An arginine on a short stretch of helix stood out at one edge of this binding site, next to a patch of strands and loops offering exposed backbone and a few greasy side chains. It belonged to the target, a DUF2849 domain-containing protein from Rhodospirillales, and the binder facing it was a nanobody. Every structure and every effect on binding here was computed from a model of the interface, and none was measured.

The target sequence: MKPQILTANRLRDGIVVFFTRDGGWSERIDDSWVSDDEASRAELVAAGERAVAAGTVVGPYLIDAAVSGGHIRADRLRERIRAAGPTAGSEQTLKYV

The starting nanobody: EVQLVESGGGLVQPGGSLTLSCAASGFTGSIWMSAWYRQAPGKKRELVAYIKDDGSTKYMDSVKGRFTISRDNAKNSVYLQMNSLRAEDTAVYYCAKIVRVVDGGTPYLDIYWGQGTLVTVSS

Structure prediction before any mutation:
Amino acid sequence: MKPQILTANRLRDGIVVFFTRDGGWSERIDDSWVSDDEASRAELVAAGERAVAAGTVVGPYLIDAAVSGGHIRADRLRERIRAAGPTAGSEQTLKYV
Amino acid sequence: EVQLVESGGGLVQPGGSLTLSCAASGFTGSIWMSAWYRQAPGKKRELVAYIKDDGSTKYMDSVKGRFTISRDNAKNSVYLQMNSLRAEDTAVYYCAKIVRVVDGGTPYLDIYWGQGTLVTVSS
Repeated sequence: MKPQILTANRLRDGIVVFFTRDGGWSERIDDSWVSDDEASRAELVAAGERAVAAGTVVGPYLIDAAVSGGHIRADRLRERIRAAGPTAGSEQTLKYV
Repeated sequence: EVQLVESGGGLVQPGGSLTLSCAASGFTGSIWMSAWYRQAPGKKRELVAYIKDDGSTKYMDSVKGRFTISRDNAKNSVYLQMNSLRAEDTAVYYCAKIVRVVDGGTPYLDIYWGQGTLVTVSS
């Protein structure tokens, strides 16, 4: 079963965010709650819908990702570019440029 | 490719009005939401208003009753009517559109930004 994470854009500023296990949203892809079973996938979908209803995010959707050594990498290039947006100030963000 | 073109910004006196326009072209999906954001000098970008594909709208509190978002689906355009403008409305205004994109693979959502149009409210 392919690991998936939940991403969206934060409504207040339009920044790319990822849903975390503690029920929040982070600009860092490495903080994502990684789902690898149907029950957790359903929880991610429900969390996205609740966040839209609360006005926290827009456009939540699942993306495929790989996990290695505590790091998360989106499978599609377009999603990796989204994750490395200009609001991240870390050294890891520069490697996508 | 996808282009968002804002227009309608300018210099206006307090109490004046402006209409911002944003036209979209070059996308291969459907527009799920159109929004206006603004960024004042030295401040973070903030949502002003949005309109979803079902017609529902939302406004930030400070602009309610003064600003109206609308759209023309035939032209893929969204508008922001700004009335009773105040000095604190001075900012660069950005159009944003969230689009369902199909590029030969699994459909996904993406956000596209315009380059911004300056609104200056000054005596």

Residues are numbered sequentially along each chain, not by an antibody scheme. At the start, the nanobody's framework residues Tyr37, Arg45, Leu47, Tyr50 and Trp113 held the target segment from Leu11 to Gly14. Its CDR1 loop lay against target Val58 and Gly59, while CDR3 reached across to target Asn9, Tyr61 and that arginine, Arg78. Each candidate was made from, and compared with, the best design so far, called the reference.

The first candidate carried W32Y/Y108P/I111S, and its complex with the target was predicted to form about as readily as the starting one. In CDR1, Trp32 had rested on target Val58 and Gly59, whereas the tyrosine found no lasting partner. In CDR3, Tyr108 had hydrogen-bonded to target Arg78, and the proline leaned on target Tyr61 instead. Ser111 replaced packing against target Asn9 with a hydrogen bond. The pose shifted, and gains may have offset losses. The starting design remained the reference.

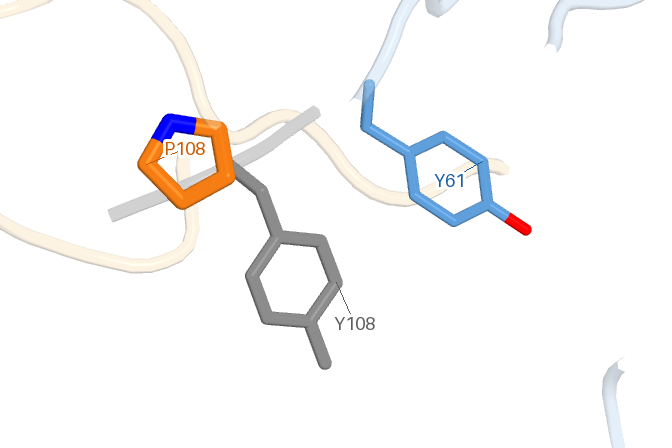
Y108P beside target Tyr61, with the old binder laid onto the new pose, the old side chain in gray, the new one in orange and the target residue in blue. Here and below, any dashes link polar atoms that lie close in one sampled model; the text follows the consensus of the predictions, so the two can differ.

The binder bearing T106Y/L109I was predicted to stick far better than the reference. Thr106 in CDR3 had only grazed target Arg76, but the longer tyrosine lay against it and hydrogen-bonded to target Glu79. An aromatic ring suits the flat, charged end of an arginine, and a hydroxyl suits a carboxylate. Ile109 kept the leucine's packing on target Gly59 and Tyr61, though a backbone hydrogen bond to Tyr61 disappeared. Elsewhere, binder Tyr37 picked up target Arg12, and binder Ile98 let go of target Val58. Either mutation could have contributed, and both were carried forward.

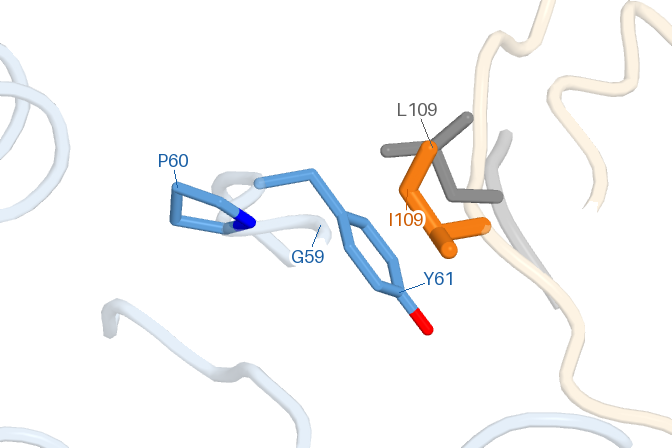
L109I with target Gly59, Pro60 and Tyr61.

After W32Y/Y112N, the computed affinity was higher. Tyr32 sat on target Val58 just as the tryptophan had, and position 112 in CDR3 made no consistent contact before or after. Binder Ile98 did regain its contact with Val58, which hints at a subtle settling of the loops, but the mutated residues' own contacts do not explain the gain. This candidate became the reference.

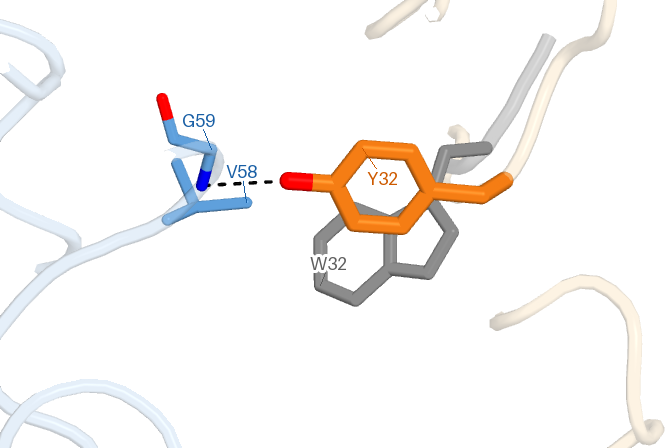
W32Y with target Val58 and Gly59.

With R100K/I111L, the complex was expected to form about as readily as before. Neither arginine nor lysine at CDR3 position 100 engaged the target, and Leu111 lay against target Asn9 as the isoleucine had. Both swaps preserved the character of the side chain, and neither was kept.

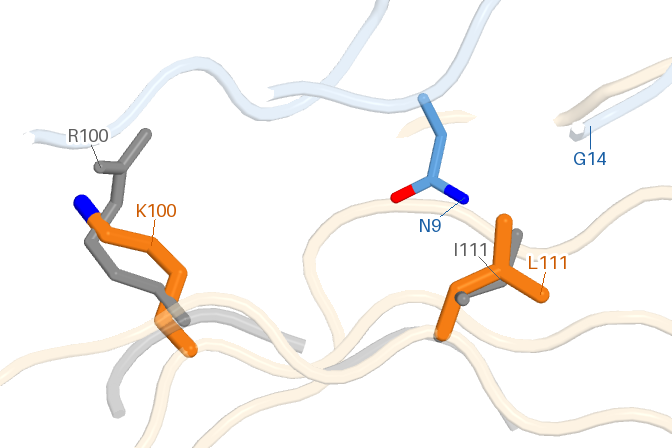
I111L and R100K, shown with target Asn9 and Gly14.

The Y32S/Y106D candidate held the target less well than the reference in the prediction. Ser32 lost the tyrosine's contact with target Val58, presumably because it was too short. Asp106 stayed against target Arg76 and formed a salt bridge with it. That attractive charge pair evidently did not make up for removing both aromatic rings, although their separate costs are unknown.

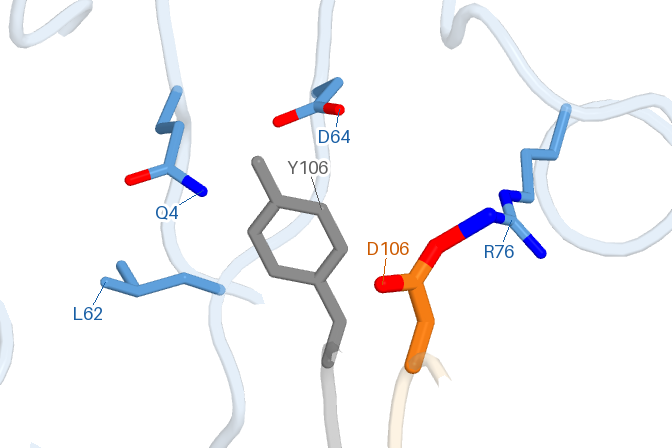
Y106D among target Gln4, Leu62, Asp64 and Arg76.

Following V102W/I109T/I111L, the modelled affinity was about the same. The bulky tryptophan at CDR3 position 102 found no more to hold than the valine had. Thr109 preserved the packing on target Gly59 and Tyr61 and added a hydrogen bond to the Gly59 backbone, while Leu111 stayed on target Asn9. The extra bond brought no clear benefit in this combination, so the reference stood.

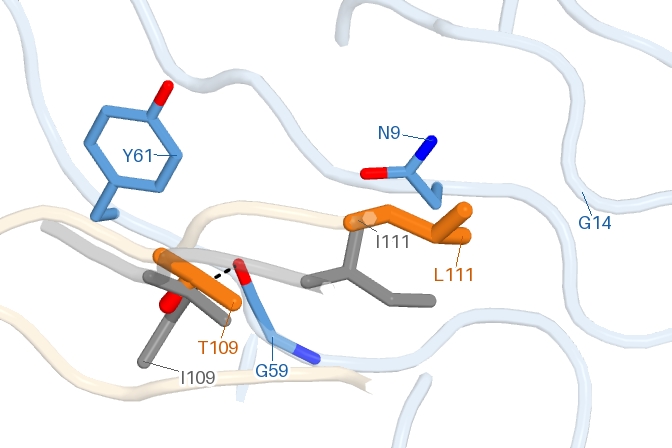
I109T and I111L with target Asn9, Gly14, Gly59 and Tyr61.

When the binder underwent D110W/I111Q, its complex was predicted to form far less readily. Asp110 in CDR3 had made a salt bridge with target Arg78, and the tryptophan put no stable contact in its place. Gln111 hydrogen-bonded to target Asn9 and the backbone of Gly14. The binder also moved, bringing its Asp103 against Arg78 and giving its Ile109 a backbone hydrogen bond to target Tyr61. These additions did not rescue it, and the lost charge pair is a plausible reason.

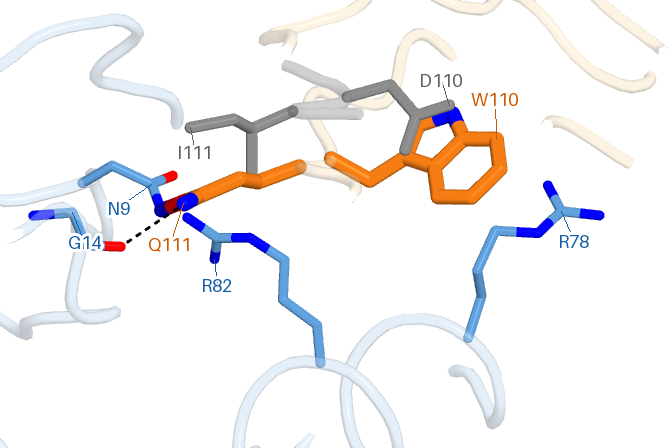
I111Q and D110W with target Asn9, Gly14, Arg78 and Arg82.

A binder carrying Y32T/M33Y was computed to bind more weakly than the reference. Both CDR1 positions had touched target Val58. Tyr33 maintained the methionine's contact, but Thr32 lost its hold, as serine had earlier. A small residue at 32 may leave that hydrophobic valine poorly covered, though the added bulk at 33 could also have been responsible.

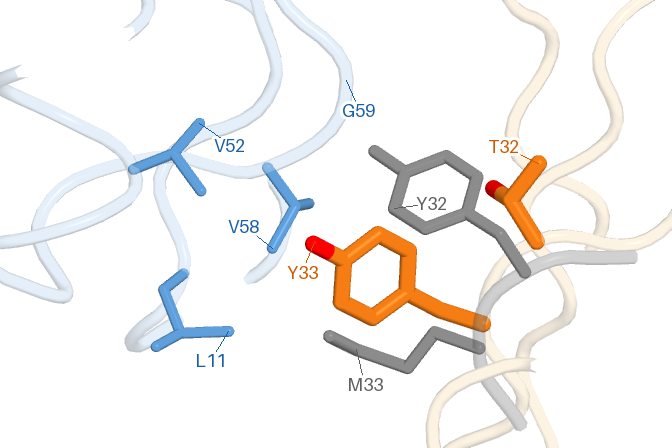
M33Y and Y32T with target Leu11, Val52, Val58 and Gly59.

After Y106R/I109L, the predicted affinity was far lower. Arg106 gave up the tyrosine's contact with target Arg76, as might be expected of like charges. Leu109 still touched target Gly59 but no longer Tyr61, and the pose changed. Leucine and isoleucine are the same size but branch at different points, so any cost at 109 probably came from shape.

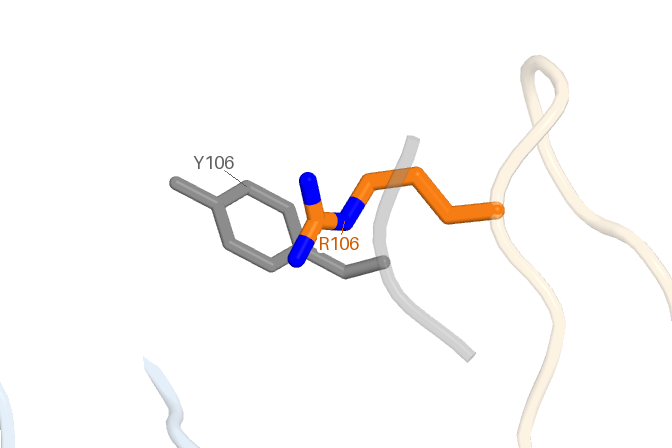
Y106R, with the old binder laid onto the new pose.

The mutations Y50F/I109T/D110L gave a complex expected to form less readily. In CDR2, Phe50 covered target Leu11 as the tyrosine had, and Thr109 retained target Gly59 and Tyr61. Leu110 lay against target Arg78 but could not pair with its charge. Since the other contacts survived, the missing salt bridge was the likeliest cause.

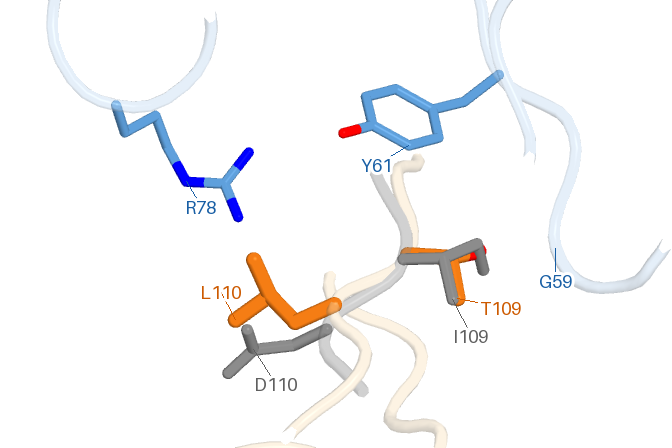
I109T and D110L with target Gly59, Tyr61 and Arg78.

The binder with Y106T/I109L was modelled as sticking far worse than the reference. This restored the starting residues at both positions. Thr106 did not hold target Arg76, Leu109 again kept target Gly59 while losing Tyr61, and the binder settled differently. No positive charge had been introduced this time, so a large drop did not require repulsion. Losing the ring, restoring the leucine, or both was enough.

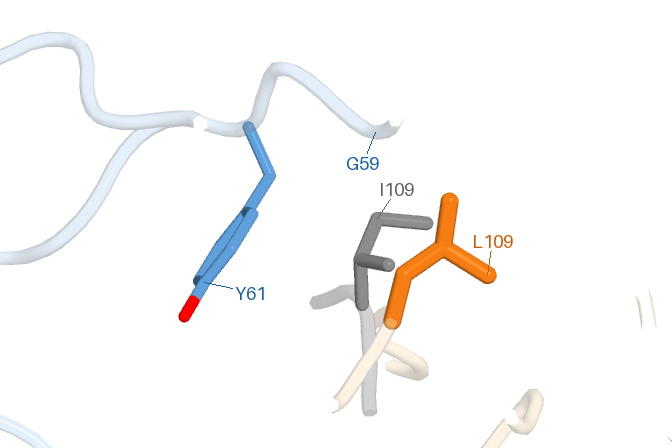
I109L with target Gly59 and Tyr61.

With D103E/P107T in place, the computed affinity was essentially unchanged. In CDR3, position 103 had no persistent partner with either acid, and position 107 only brushed target Tyr61 as proline or threonine. A contact appeared between binder Tyr94 and target Gly89 without apparent benefit, and the mutations were left behind.

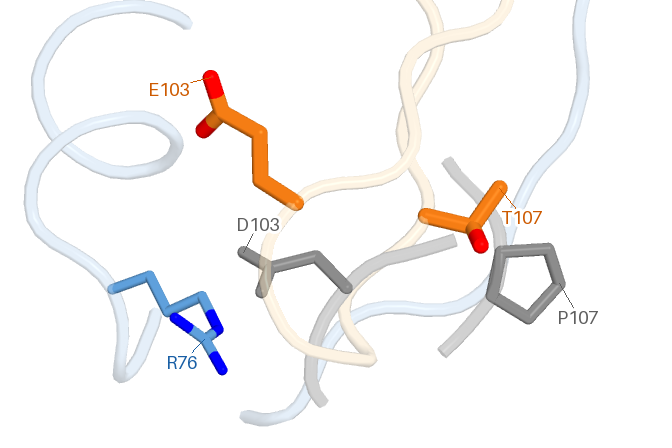
P107T and D103E, shown with target Arg76.

Once the binder took on G29D/I109T/I111L, its complex was predicted to form more readily. Thr109 branches close to the backbone, as isoleucine does, and it packed on target Gly59 and Tyr61 while adding a hydrogen bond to the Gly59 backbone. Glycine has no side chain to shield that backbone from a nearby hydroxyl. Leu111 remained on target Asn9, and position 29 in CDR1 had no steady contact either way. The same changes at 109 and 111 had made little difference alongside V102W, and the contacts do not explain the discrepancy. All three mutations passed into the new reference.

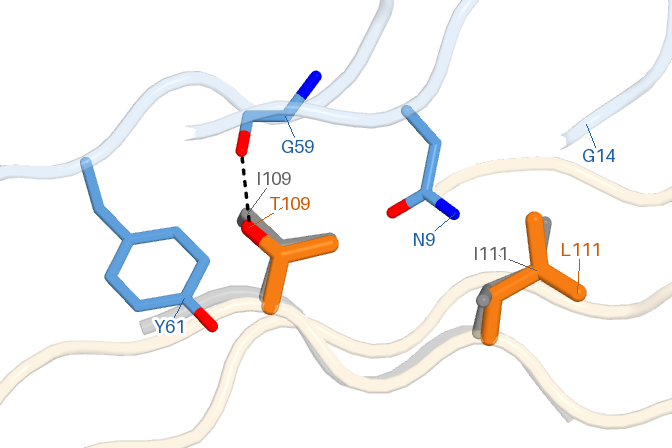
I109T and I111L alongside target Asn9, Gly14, Gly59 and Tyr61.

The candidate bearing Y32F/Y106K was expected to stick less well than this reference. Phe32 kept the contact with target Val58, which therefore needed no hydroxyl. Tyr106 had been lying against target Arg76 and Glu79 and hydrogen-bonding to the latter, whereas the lysine formed a salt bridge with target Asp64 in an altered pose. As with aspartate earlier, a charge pair at 106 seemed a poor substitute for the tyrosine.

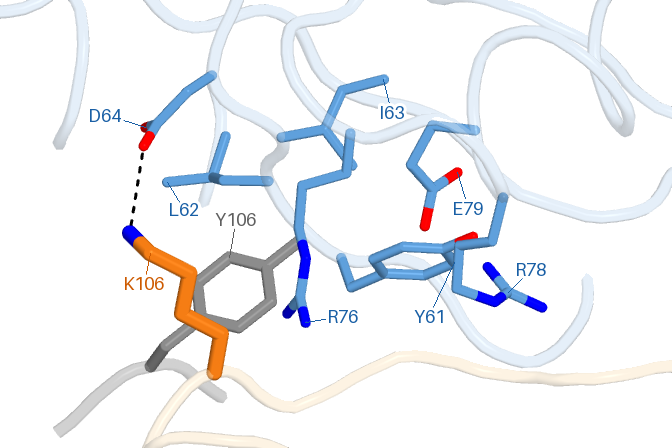
Y106K with nearby target residues, including Asp64, Arg76, Arg78 and Glu79.

After V102L/T109L/L111M, the modelled affinity fell sharply. Position 102 remained unengaged, and Met111 touched target Gly14 as well as Asn9. Leu109 packed against target Gly59 and Tyr61 but lacked the threonine's hydrogen bond, and binder Tyr106 stopped packing on target Glu79. Every return to leucine at 109 had now accompanied a large predicted loss, here even with Tyr106 retained, suggesting that leucine seated this stretch of CDR3 poorly.

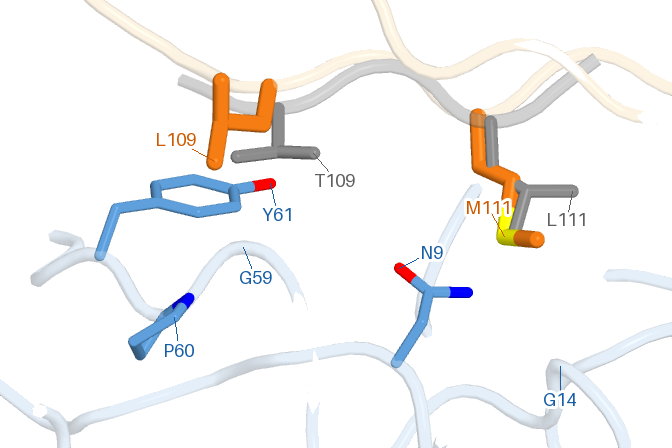
T109L and L111M with target Asn9, Gly14, Gly59, Pro60 and Tyr61.

With P107A/D110N/L111G, the complex was computed to form far less readily. Ala107 skimmed target Tyr61 much as the proline had. Asn110, similar to aspartate in shape but uncharged, lost target Arg78, and Gly111 had no side chain to lay on target Asn9. As the pose moved, binder Tyr106 parted from target Glu79 and binder Thr109 from Tyr61, although binder Tyr37 gained packing on target Leu11. Removing neighboring anchors may have loosened much of the loop.

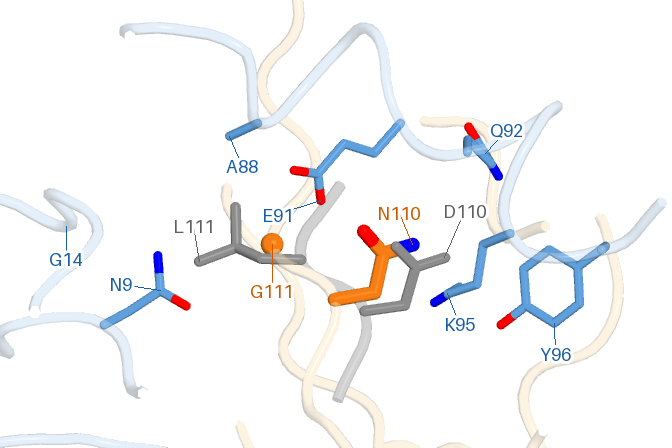
D110N and L111G with target residues including Asn9, Gly14, Glu91 and Gln92.

The binder bearing D29G/L111M was predicted to stick about as well as the reference, which stayed in place. Position 29 had no lasting contact as either residue, and Met111 again added target Gly14 to the leucine's contact with Asn9. This suggests that Asp29 was not essential, and that methionine was unlikely to have driven the drop seen with V102L/T109L/L111M.

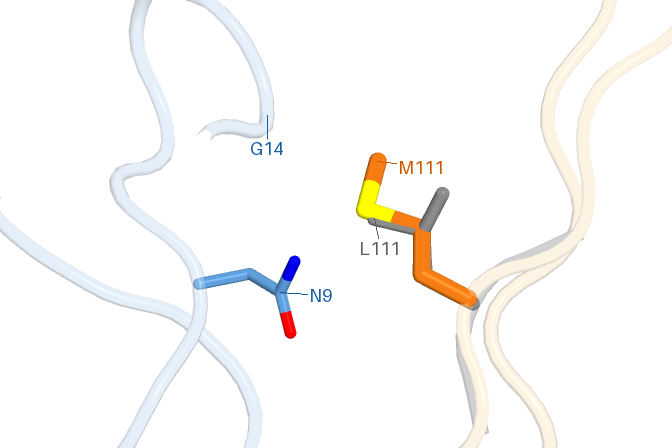
L111M with target Asn9 and Gly14.

The best design overall was the one produced by G29D/I109T/I111L. It differed from the start by G29D/W32Y/T106Y/L109T/I111L/Y112N, had a confidently modelled interface, and was predicted to bind far better than the starting nanobody.

Its sequence: EVQLVESGGGLVQPGGSLTLSCAASGFTDSIYMSAWYRQAPGKKRELVAYIKDDGSTKYMDSVKGRFTISRDNAKNSVYLQMNSLRAEDTAVYYCAKIVRVVDGGYPYTDLNWGQGTLVTVSS

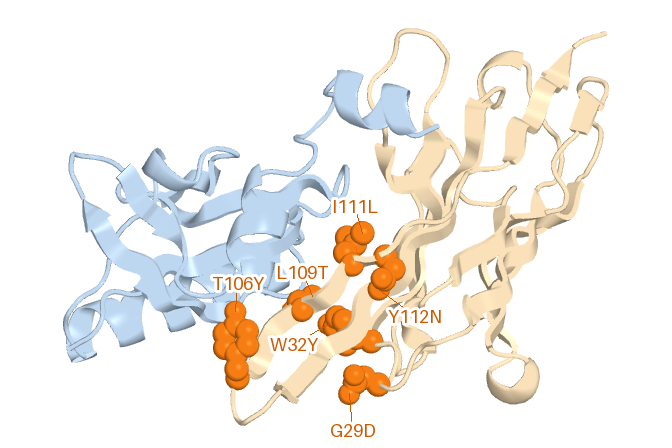
The whole final complex, with the target in pale blue, the binder in pale orange and the side chains that differ from the start as orange spheres.

Against this target, the predictions favored a closely fitted CDR3, although mutations always came in groups, so each preference is an inference. They favored a tyrosine at binder position 106 to lie on target Arg76 and bond to Glu79, and an aspartate at 110 to pair with target Arg78. At 109 they favored a side chain branched near the backbone, threonine or isoleucine, over target Gly59 and Tyr61. Position 111 was more forgiving, accepting isoleucine, leucine or methionine against target Asn9. In CDR1, an aromatic residue at 32 suited target Val58. The framework's grip on target Leu11 to Gly14 persisted into the final design, though Tyr37, Arg45, Leu47 and Trp113 were never varied.

The changes to avoid, by the same predictions, were a short or charged residue at 106, leucine at 109, loss of the negative charge at 110 and a small side chain at 32, even when a new hydrogen bond or salt bridge appeared in exchange.